Review of nanobody variants against a DUF1836 domain-containing protein

The target was a DUF1836 domain-containing protein from Atopobiaceae, possibly represented here by a single domain.

Target sequence: MRHDGGDDMGEKGQRDGGSRPLEAVSAELRARMASLHIMRIAEMPRIELYLDQVLSIVGDELSFMALPGEDLLTGSMVNNYVKQHLVPAPERRRYTRRHVATLIYVCAFKRVFSISEVKSLYDACVSRGVDVAGTYDELARVLERTVAGRFSGDGSLVRPMPLVSLLDASGAEVAPDLAELMSAGVEAVADKVFVEQTLALG

The binder was a 118-residue nanobody (VHH), numbered sequentially along its chain.

Starting sequence: EVQLVESGGGLVQPGGSLRLSCTASGMTSSRHSRGWYRQAPGNQRELAATILSSGLPLYADSVKGRFTISRDKNTVYLQMNSLKPEDTAVYYCHLDEPVNETEDIEYWGQGTQVTVSS

The two are predicted to dock like this:
Amino acid sequence: MRHDGGDDMGEKGQRDGGSRPLEAVSAELRARMASLHIMRIAEMPRIELYLDQVLSIVGDELSFMALPGEDLLTGSMVNNYVKQHLVPAPERRRYTRRHVATLIYVCAFKRVFSISEVKSLYDACVSRGVDVAGTYDELARVLERTVAGRFSGDGSLVRPMPLVSLLDASGAEVAPDLAELMSAGVEAVADKVFVEQTLALG
Amino acid sequence: EVQLVESGGGLVQPGGSLRLSCTASGMTSSRHSRGWYRQAPGNQRELAATILSSGLPLYADSVKGRFTISRDKNTVYLQMNSLKPEDTAVYYCHLDEPVNETEDIEYWGQGTQVTVSS
């Protein structure tokens, strides 16, 4: 006997949908974020890339955080990041997987932090022997899981927050203090995405 | 093991069109990219077009606007329009899939000749 649980809830005339509470994340938005995937380095093109291809790749990868009509990365922004030594200069106008990875990091964190903060954190990691490539894949994993978790739609669930591990070239963990900052940064980015996307689509 | 089955190609006059297809099977990851590279006599193999795992297409500058890559399930298609003699090459179906988060493996088709002759 399926009890009243299957009722269409004769309360259909209850709270009119004339106003959308902020807690009402659409099912479509929740599903999109639940399936969020950020390319790991092995999924990126092996070929050297021109700037327009880099813009397309990074823009597509970070579309989940873009507001309607927003370009998260432009050619002038890339040129500016190169001038500020946040991103290596391209060789003969060619970009690599490492450039794409660094730009994904920069664009995501710049959502919340200033360029100087993003650069200081990056430089501190490098000075401590962090392997940027291996750490990027960890960052991508943690970011996609943290965003998906933020949009899960069950505010009552308590779950362990994923943490970023900073790795040296041998794969050993290093700099746990910077790993804590990086993990906090990822949470801040996920919260910013949650607020902005919920208000824009919600 | 990944298997790539190519079809299409042939001889066409300048300004003509051809459509290549490549059906893939045996992939172990859904996060693979697929496309075509081409090799003219005496040259290195170069990208013509590819579709990334996200669905984003990338094109070489030399074919942009004339070639269109698309996919339908396990088959990718390369529509080649406004063909020029410079497009004459062997076109190889290409698939690149991750083995783990840091390594990937490339697979290649047997190649199909495209000849654009005046």
């Amino acid at each position: 006997m399926r009890h009243d649980g299957g009722d269409d809830m004769g309360e259909k005339g209850q709270r009119d949908g004339g106003s959308r509470p902020l807690e009402a994340v659409s099912a479509e938005l929740r599903a999109r974020m639940a399936s969020l995937h950020i390319m790991r380095i092995a999924e990126m093109p092996r070929i050297e890339l021109y700037l327009d291809q880099v813009l397309s790749i990074v823009g597509d990868e970070l579309s989940f955080m873009a507001l309607p009509g927003e370009d998260l990365l432009t050619g002038s922004m890339v040129n500016n990041y190169v001038k500020q030594h946040l991103v290596p200069a391209p060789e003969r106008r060619r970009y690599t997987r490492r450039h794409v990875a660094t730009l994904i990091y920069v664009c995501a964190f710049k959502r919340v932090f200033s360029i100087s903060e993003v650069k200081s954190l990056y430089d501190a990691c490098v000075s401590r022997g962090v392997d940027v490539a291996g750490t990027y894949d960890e960052l991508a994993r943690v970011l996609e899981r943290t965003v998906a978790g933020r949009f899960s739609g069950d505010g009552s669930l308590v779950r362990p927050m994923p943490l970023v591990s900073l790795l040296d070239a041998s794969g050993a963990e290093v700099a746990p203090d910077l790993a804590e900052l990086m993990s906090a940064g990822v949470e801040a980015v996920a919260d910013k995405v949650f607020v902005e996307q919920t208000l824009a689509l919600g | 093991e990944v298997q790539l089955v190519e079809s299409g190609g042939g001889l066409v006059q300048p300004g003509g069109s051809l459509r290549l297809s490549c059906t893939a099977s045996g992939m172990t990851s859904s996060r693979h990219s697929r496309g075509w590279y081409r090799q003219a006599p005496g040259n290195q193999r170069e990208l013509a077009a590819t579709i990334l795992s996200s669905g984003l297409p990338l094109y070489a500058d030399s074919v942009k606007g004339r070639f269109t890559i698309s996919r339908d399930k396990n088959t990718v298609y390369l529509q080649m329009n406004s063909l020029k003699p410079e497009d004459t090459a062997v076109y190889y179906c290409h698939l690149d899939e991750p083995v783990n988060e840091t390594e990937d493996i490339e697979y290649w088709g047997q190649g199909t000749q495209v000849t654009v002759s005046s």

The site on the target spanned the loops and helices from His37 to Glu61, together with Arg97 and Asp137, and mixed charged and hydrophobic side chains. All structures and binding effects described here were computed, not measured. Each variant was built on and compared with the baseline, the best design up to that point. Substitutions always refer to the binder.

Variant 1. D104S replaced a CDR3 aspartate that lay against target Ala42, made a backbone hydrogen bond to Arg46 and formed salt bridges with Arg46 and Arg97. The binder was predicted to outperform the starting design and became the baseline. Ser104 kept the backbone bond and added a side-chain hydrogen bond to Arg46, while binder Asp96 now packed against that arginine. A compact hydroxyl apparently suited this spot better than a carboxylate.

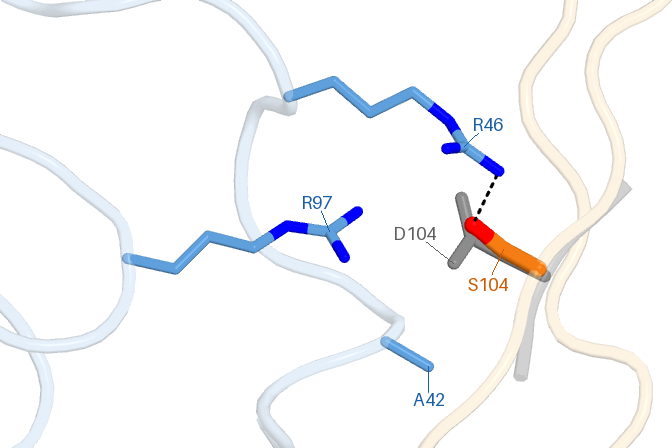
D104S near target Ala42, Arg46 and Arg97, with the old side chain gray, the new one orange and target residues blue. In every panel, a dashed line is a polar contact in that particular model; the text counts only contacts that most of the models share.

Variant 2. S53E changed a CDR2 serine hydrogen-bonded to target Glu43, and N100A a CDR3 residue that grazed Ala42. Predicted affinity decreased, and the baseline stood. Glu53 only brushed His37, and binder Leu52 and Glu101 lost contacts with target Ile57 and Ala42, respectively. An acid beside Glu43 was plausibly unfavourable, although neither substitution was tested alone.

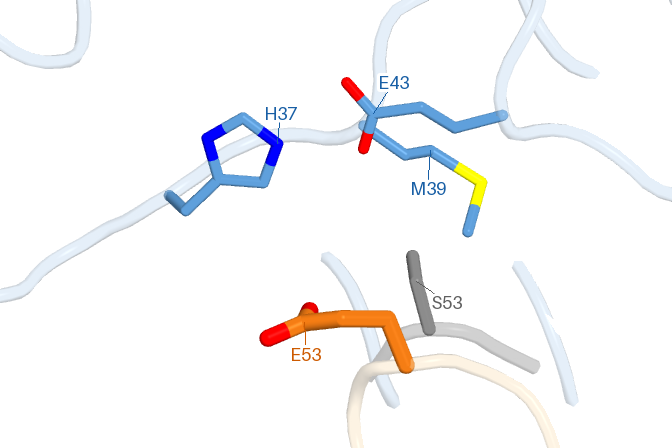
S53E with target His37, Met39 and Glu43.

Variant 3. E103V altered a CDR3 glutamate in marginal contact with target Ala42. Modelled binding was essentially unaffected, and the substitution was not kept. Valine was just as peripheral, suggesting that this side chain contributed little.

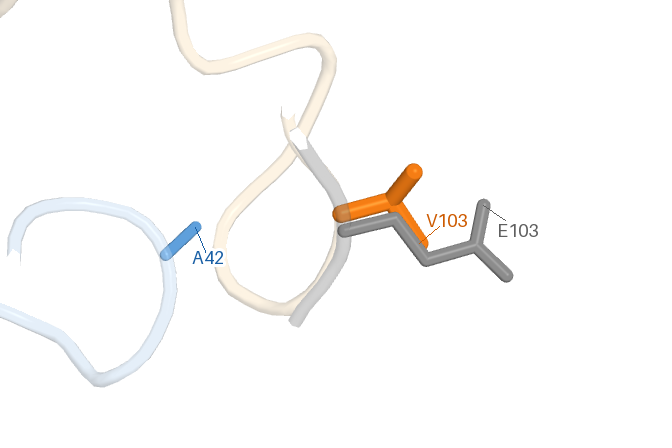
E103V beside target Ala42.

Variant 4. H32V changed a CDR1 residue with no stable target contact. E101D shortened a CDR3 acid that lay near target Asp137 and shared a backbone hydrogen bond with Ala42. The predicted interaction was favoured, and both substitutions entered the baseline. Asp101 kept that bond, packed against Arg40 and Asp137, and formed a salt bridge with Arg40. The shorter acid may have fitted better despite the nearby like charge, but Val32, still without a steady contact, could have helped indirectly.

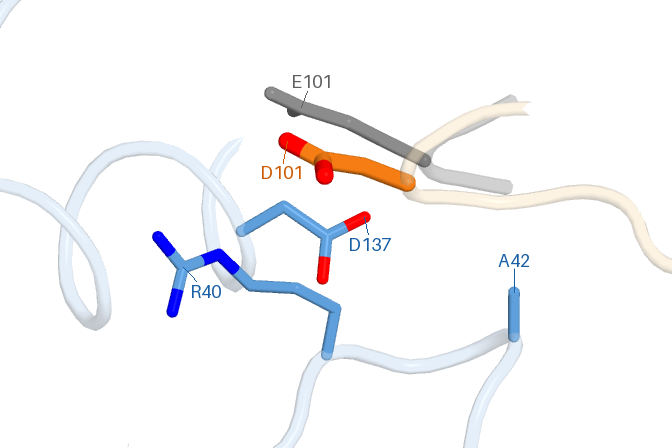
E101D among target Arg40, Ala42 and Asp137.

Variant 5. Y59N replaced a CDR2 tyrosine whose backbone bonded to target Gln53, and D101E lengthened the acid engaging Arg40, Ala42 and Asp137. This binder was predicted to underperform the baseline by a wide margin and was dropped. Asn59 kept its backbone bond and Glu101 the salt bridge, but target Ala42 lost both its bond to residue 101 and its packing with binder Pro98. CDR3 may have sat less well, or the tyrosine ring may have supported the binder's own structure.

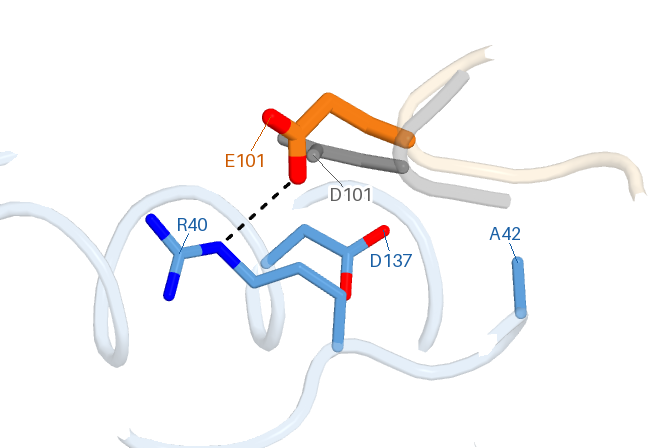
D101E with target Arg40, Ala42 and Asp137.

Variant 6. L56K changed a CDR2 leucine resting on target Ser56, Ile57 and Asp60, and T102H a CDR3 threonine at the fringe of Ile41, Ala42 and Asp137. Computed affinity fell, so neither was kept. Lys56 retained the packing and added a hydrogen bond to Ser56 and a salt bridge with Asp60. His102 touched Gly134 and bonded to Asp137, but binder Ser54 lost its bond to Asp60. The new polar contacts perhaps failed to repay that loss and the cost of shedding water.

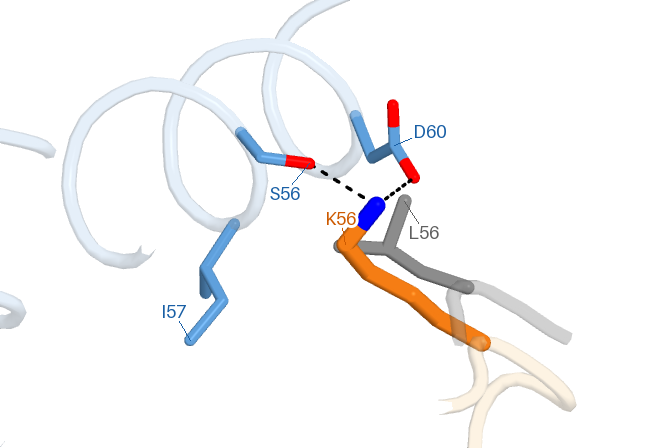
L56K against target Ser56, Ile57 and Asp60.

Variant 7. S54Y and S104F put aromatic rings in place of serines hydrogen-bonded to target Asp60 and Arg46, respectively. Predicted binding was greatly diminished, leaving the baseline unchanged. No reliable binding arrangement emerged, so contacts could not be assigned. Either ring might have been too bulky.

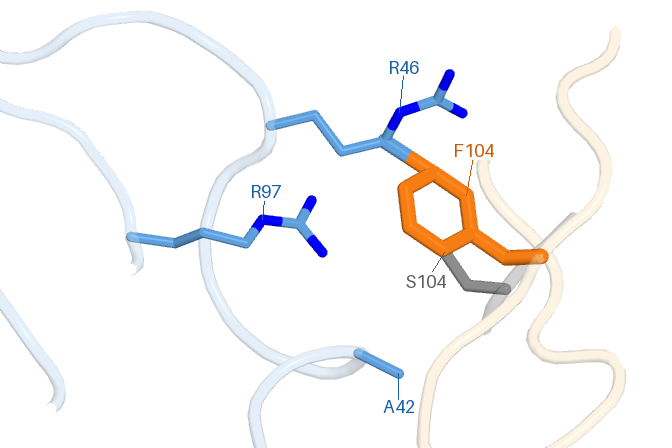
S104F near target Ala42, Arg46 and Arg97.

Variant 8. Y59F removed the hydroxyl from the tyrosine whose backbone bonded to target Gln53, and S104I replaced the serine bonded to Arg46. The modelled interaction was strongly disfavoured, and the pair was discarded. The complex could not be modelled with confidence. Isoleucine could not supply the serine's side-chain hydrogen bond, a possible cause, though Y59F may have contributed.

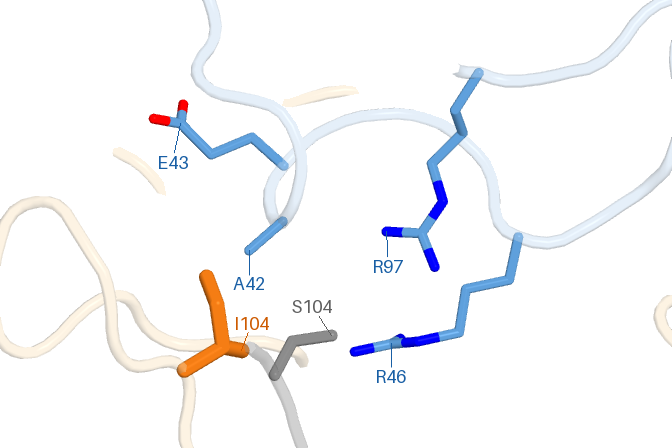
S104I with target Ala42, Glu43, Arg46 and Arg97.

Variant 9. S33N changed a CDR1 serine that made no lasting target contact. The binder was predicted to perform like the baseline, which was retained. Asn33 bonded to the backbone of target Glu43 and binder Asp96 gained a salt bridge with Arg97, but binder Ser53 lost its bond to Glu43. These changes may have cancelled out.

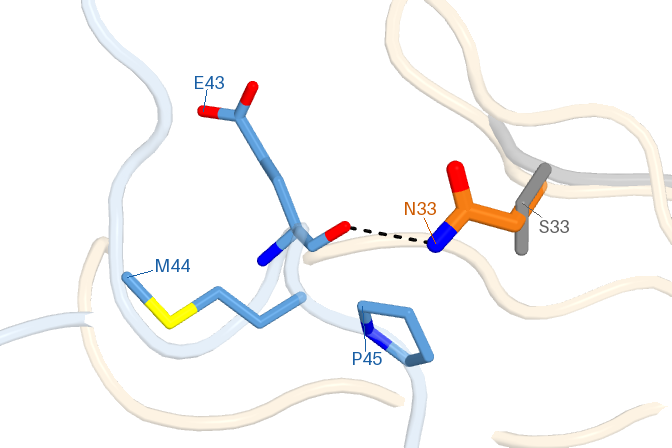
S33N beside target Glu43, Met44 and Pro45.

Variant 10. S53R replaced the CDR2 serine hydrogen-bonded to target Glu43. Predicted affinity dropped sharply, and the variant was set aside. It gave no dependable model of the complex. Although arginine complements glutamate in charge, it was probably too long for this position.

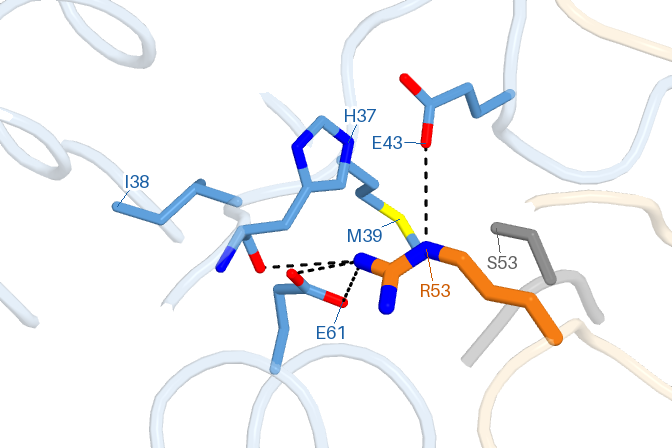
S53R near target His37, Met39, Glu43 and Glu61.

Variant 11. P98A and I105V trimmed two CDR3 residues, the first packed against target Ala42 and the second scarcely reaching Arg46. Computed binding was enhanced, and both joined the baseline. Their own contacts were unchanged, but binder Arg31 in CDR1 left target His37 and formed a salt bridge with Glu43. A subtle loop adjustment may have allowed this pairing, though neither substitution could be credited separately.

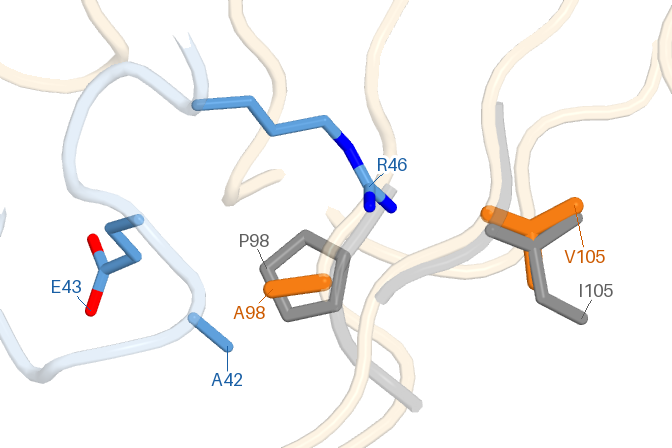
P98A and I105V with target Ala42, Glu43 and Arg46.

Variant 12. D96E and E106Q altered two CDR3 acids, each packed against and salt-bridged to target Arg46. The predicted interaction was disfavoured, and the baseline stayed. Glu96 bridged to both Arg46 and Arg97, whereas neutral Gln106 kept only its packing. Reaching a second arginine may not have compensated for losing a charged partner of Arg46.

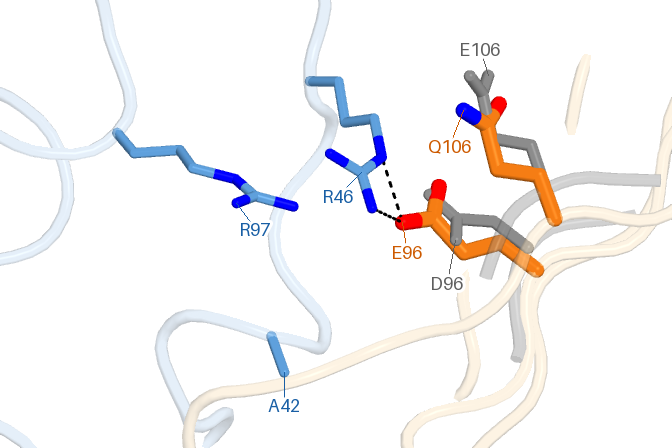
D96E and E106Q near target Ala42, Arg46 and Arg97.

Variant 13. S53A removed the hydroxyl bonded to target Glu43, and L56I reshaped the side chain lying across Ser56, Ile57 and Asp60. The binder was predicted to fall far short of the baseline and was not pursued. Ala53 had no steady contact and Ile56 touched only Asp60, although binder Leu58 gained packing with target Pro45 and Gln53. Both the missing hydrogen bond and the poorer helix coverage could have mattered.

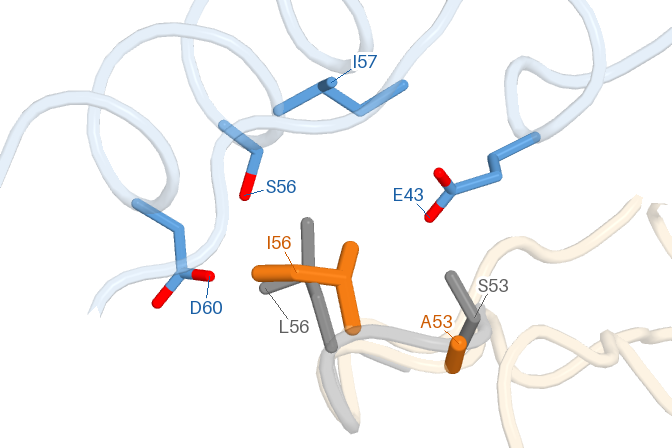
L56I and S53A with target Glu43, Ser56, Ile57 and Asp60.

Variant 14. S104T added a methyl group to the serine that touched target Ala42 and bonded to Arg46 through both backbone and side chain. Modelled affinity decreased, so serine was kept. Thr104 retained the side-chain bond and gained contacts with Glu43 and the Ala42 backbone, but lost its backbone bond to Arg46. Among other shifts, binder Leu52, Ser53 and Asp96 lost contacts with target Ile57, Glu43 and Arg46, respectively. Even this small branch seemed to disturb the fit.

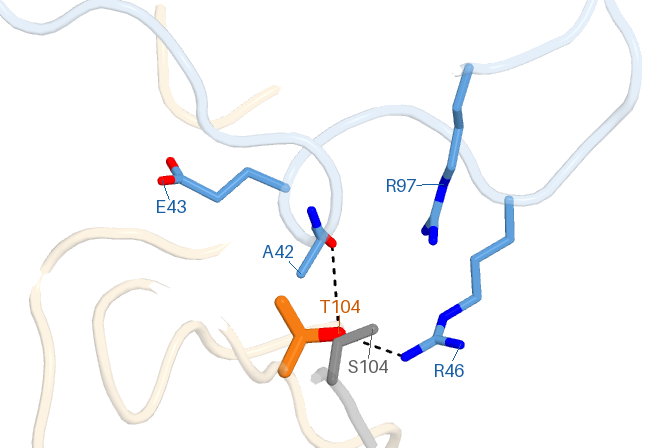
S104T among target Ala42, Glu43, Arg46 and Arg97.

Variant 15. T28I changed a CDR1 residue without a stable target contact, and S104E replaced the serine engaging target Ala42 and Arg46. Predicted binding was greatly diminished, and neither was adopted. Ile28 made no steady contact either. Glu104 formed salt bridges with Arg46 and Arg97 but lost the serine's hydrogen bonds, while binder Asp101 lost its Ala42 bond and Asp137 packing. The longer side chain probably displaced CDR3, although T28I was not tested separately.

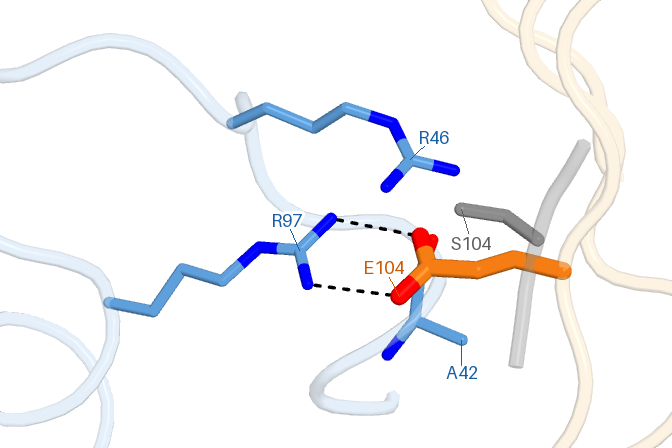
S104E near target Ala42, Arg46 and Arg97.

The best design overall was variant 11, carrying H32V, P98A, E101D, D104S and I105V. Its predicted binding was far better than that of the starting design, and its interface was modelled with confidence.

Final sequence: EVQLVESGGGLVQPGGSLRLSCTASGMTSSRVSRGWYRQAPGNQRELAATILSSGLPLYADSVKGRFTISRDKNTVYLQMNSLKPEDTAVYYCHLDEAVNDTESVEYWGQGTQVTVSS

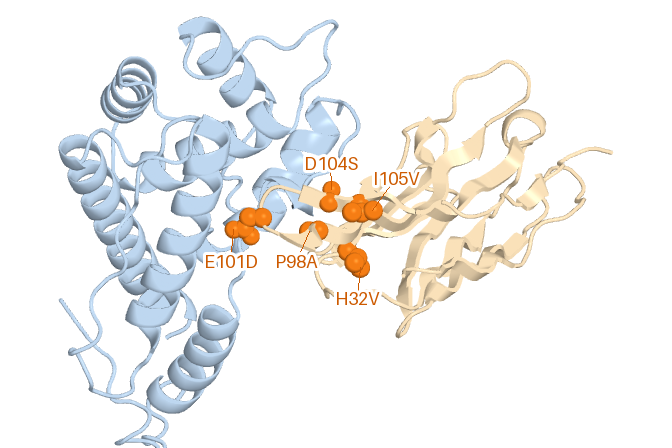
The final complex, with the target pale blue, the binder pale orange and side chains that differ from the start shown as orange spheres.

Against this target, the predictions favoured a CDR3 that fitted closely around Arg40, Ala42 and Arg46. On the binder, that meant serine at 104, acids at 96 and 106 to pair with target Arg46, and aspartate at 101 to meet Arg40 while bonding to the Ala42 backbone. Outside CDR3, the preferred model used binder Ser53 and Arg31 against target Glu43, Ser54 against Asp60, and the Tyr59 backbone against Gln53. Binder leucines 52, 56 and 58 covered target Ile57, framework Tyr37 and Leu47 covered Ile47, and Lys64 paired with Asp52, although most of these were never varied.

The predictions argued against anything larger than serine at binder positions 53 and 104, most directly in the single substitutions S53R and S104T. Replacing Ser54, Leu56 or Tyr59, or neutralising Glu106, also accompanied weaker predicted binding, but only in paired substitutions. Extra salt bridges were a poor guide when they came at the expense of existing hydrogen bonds.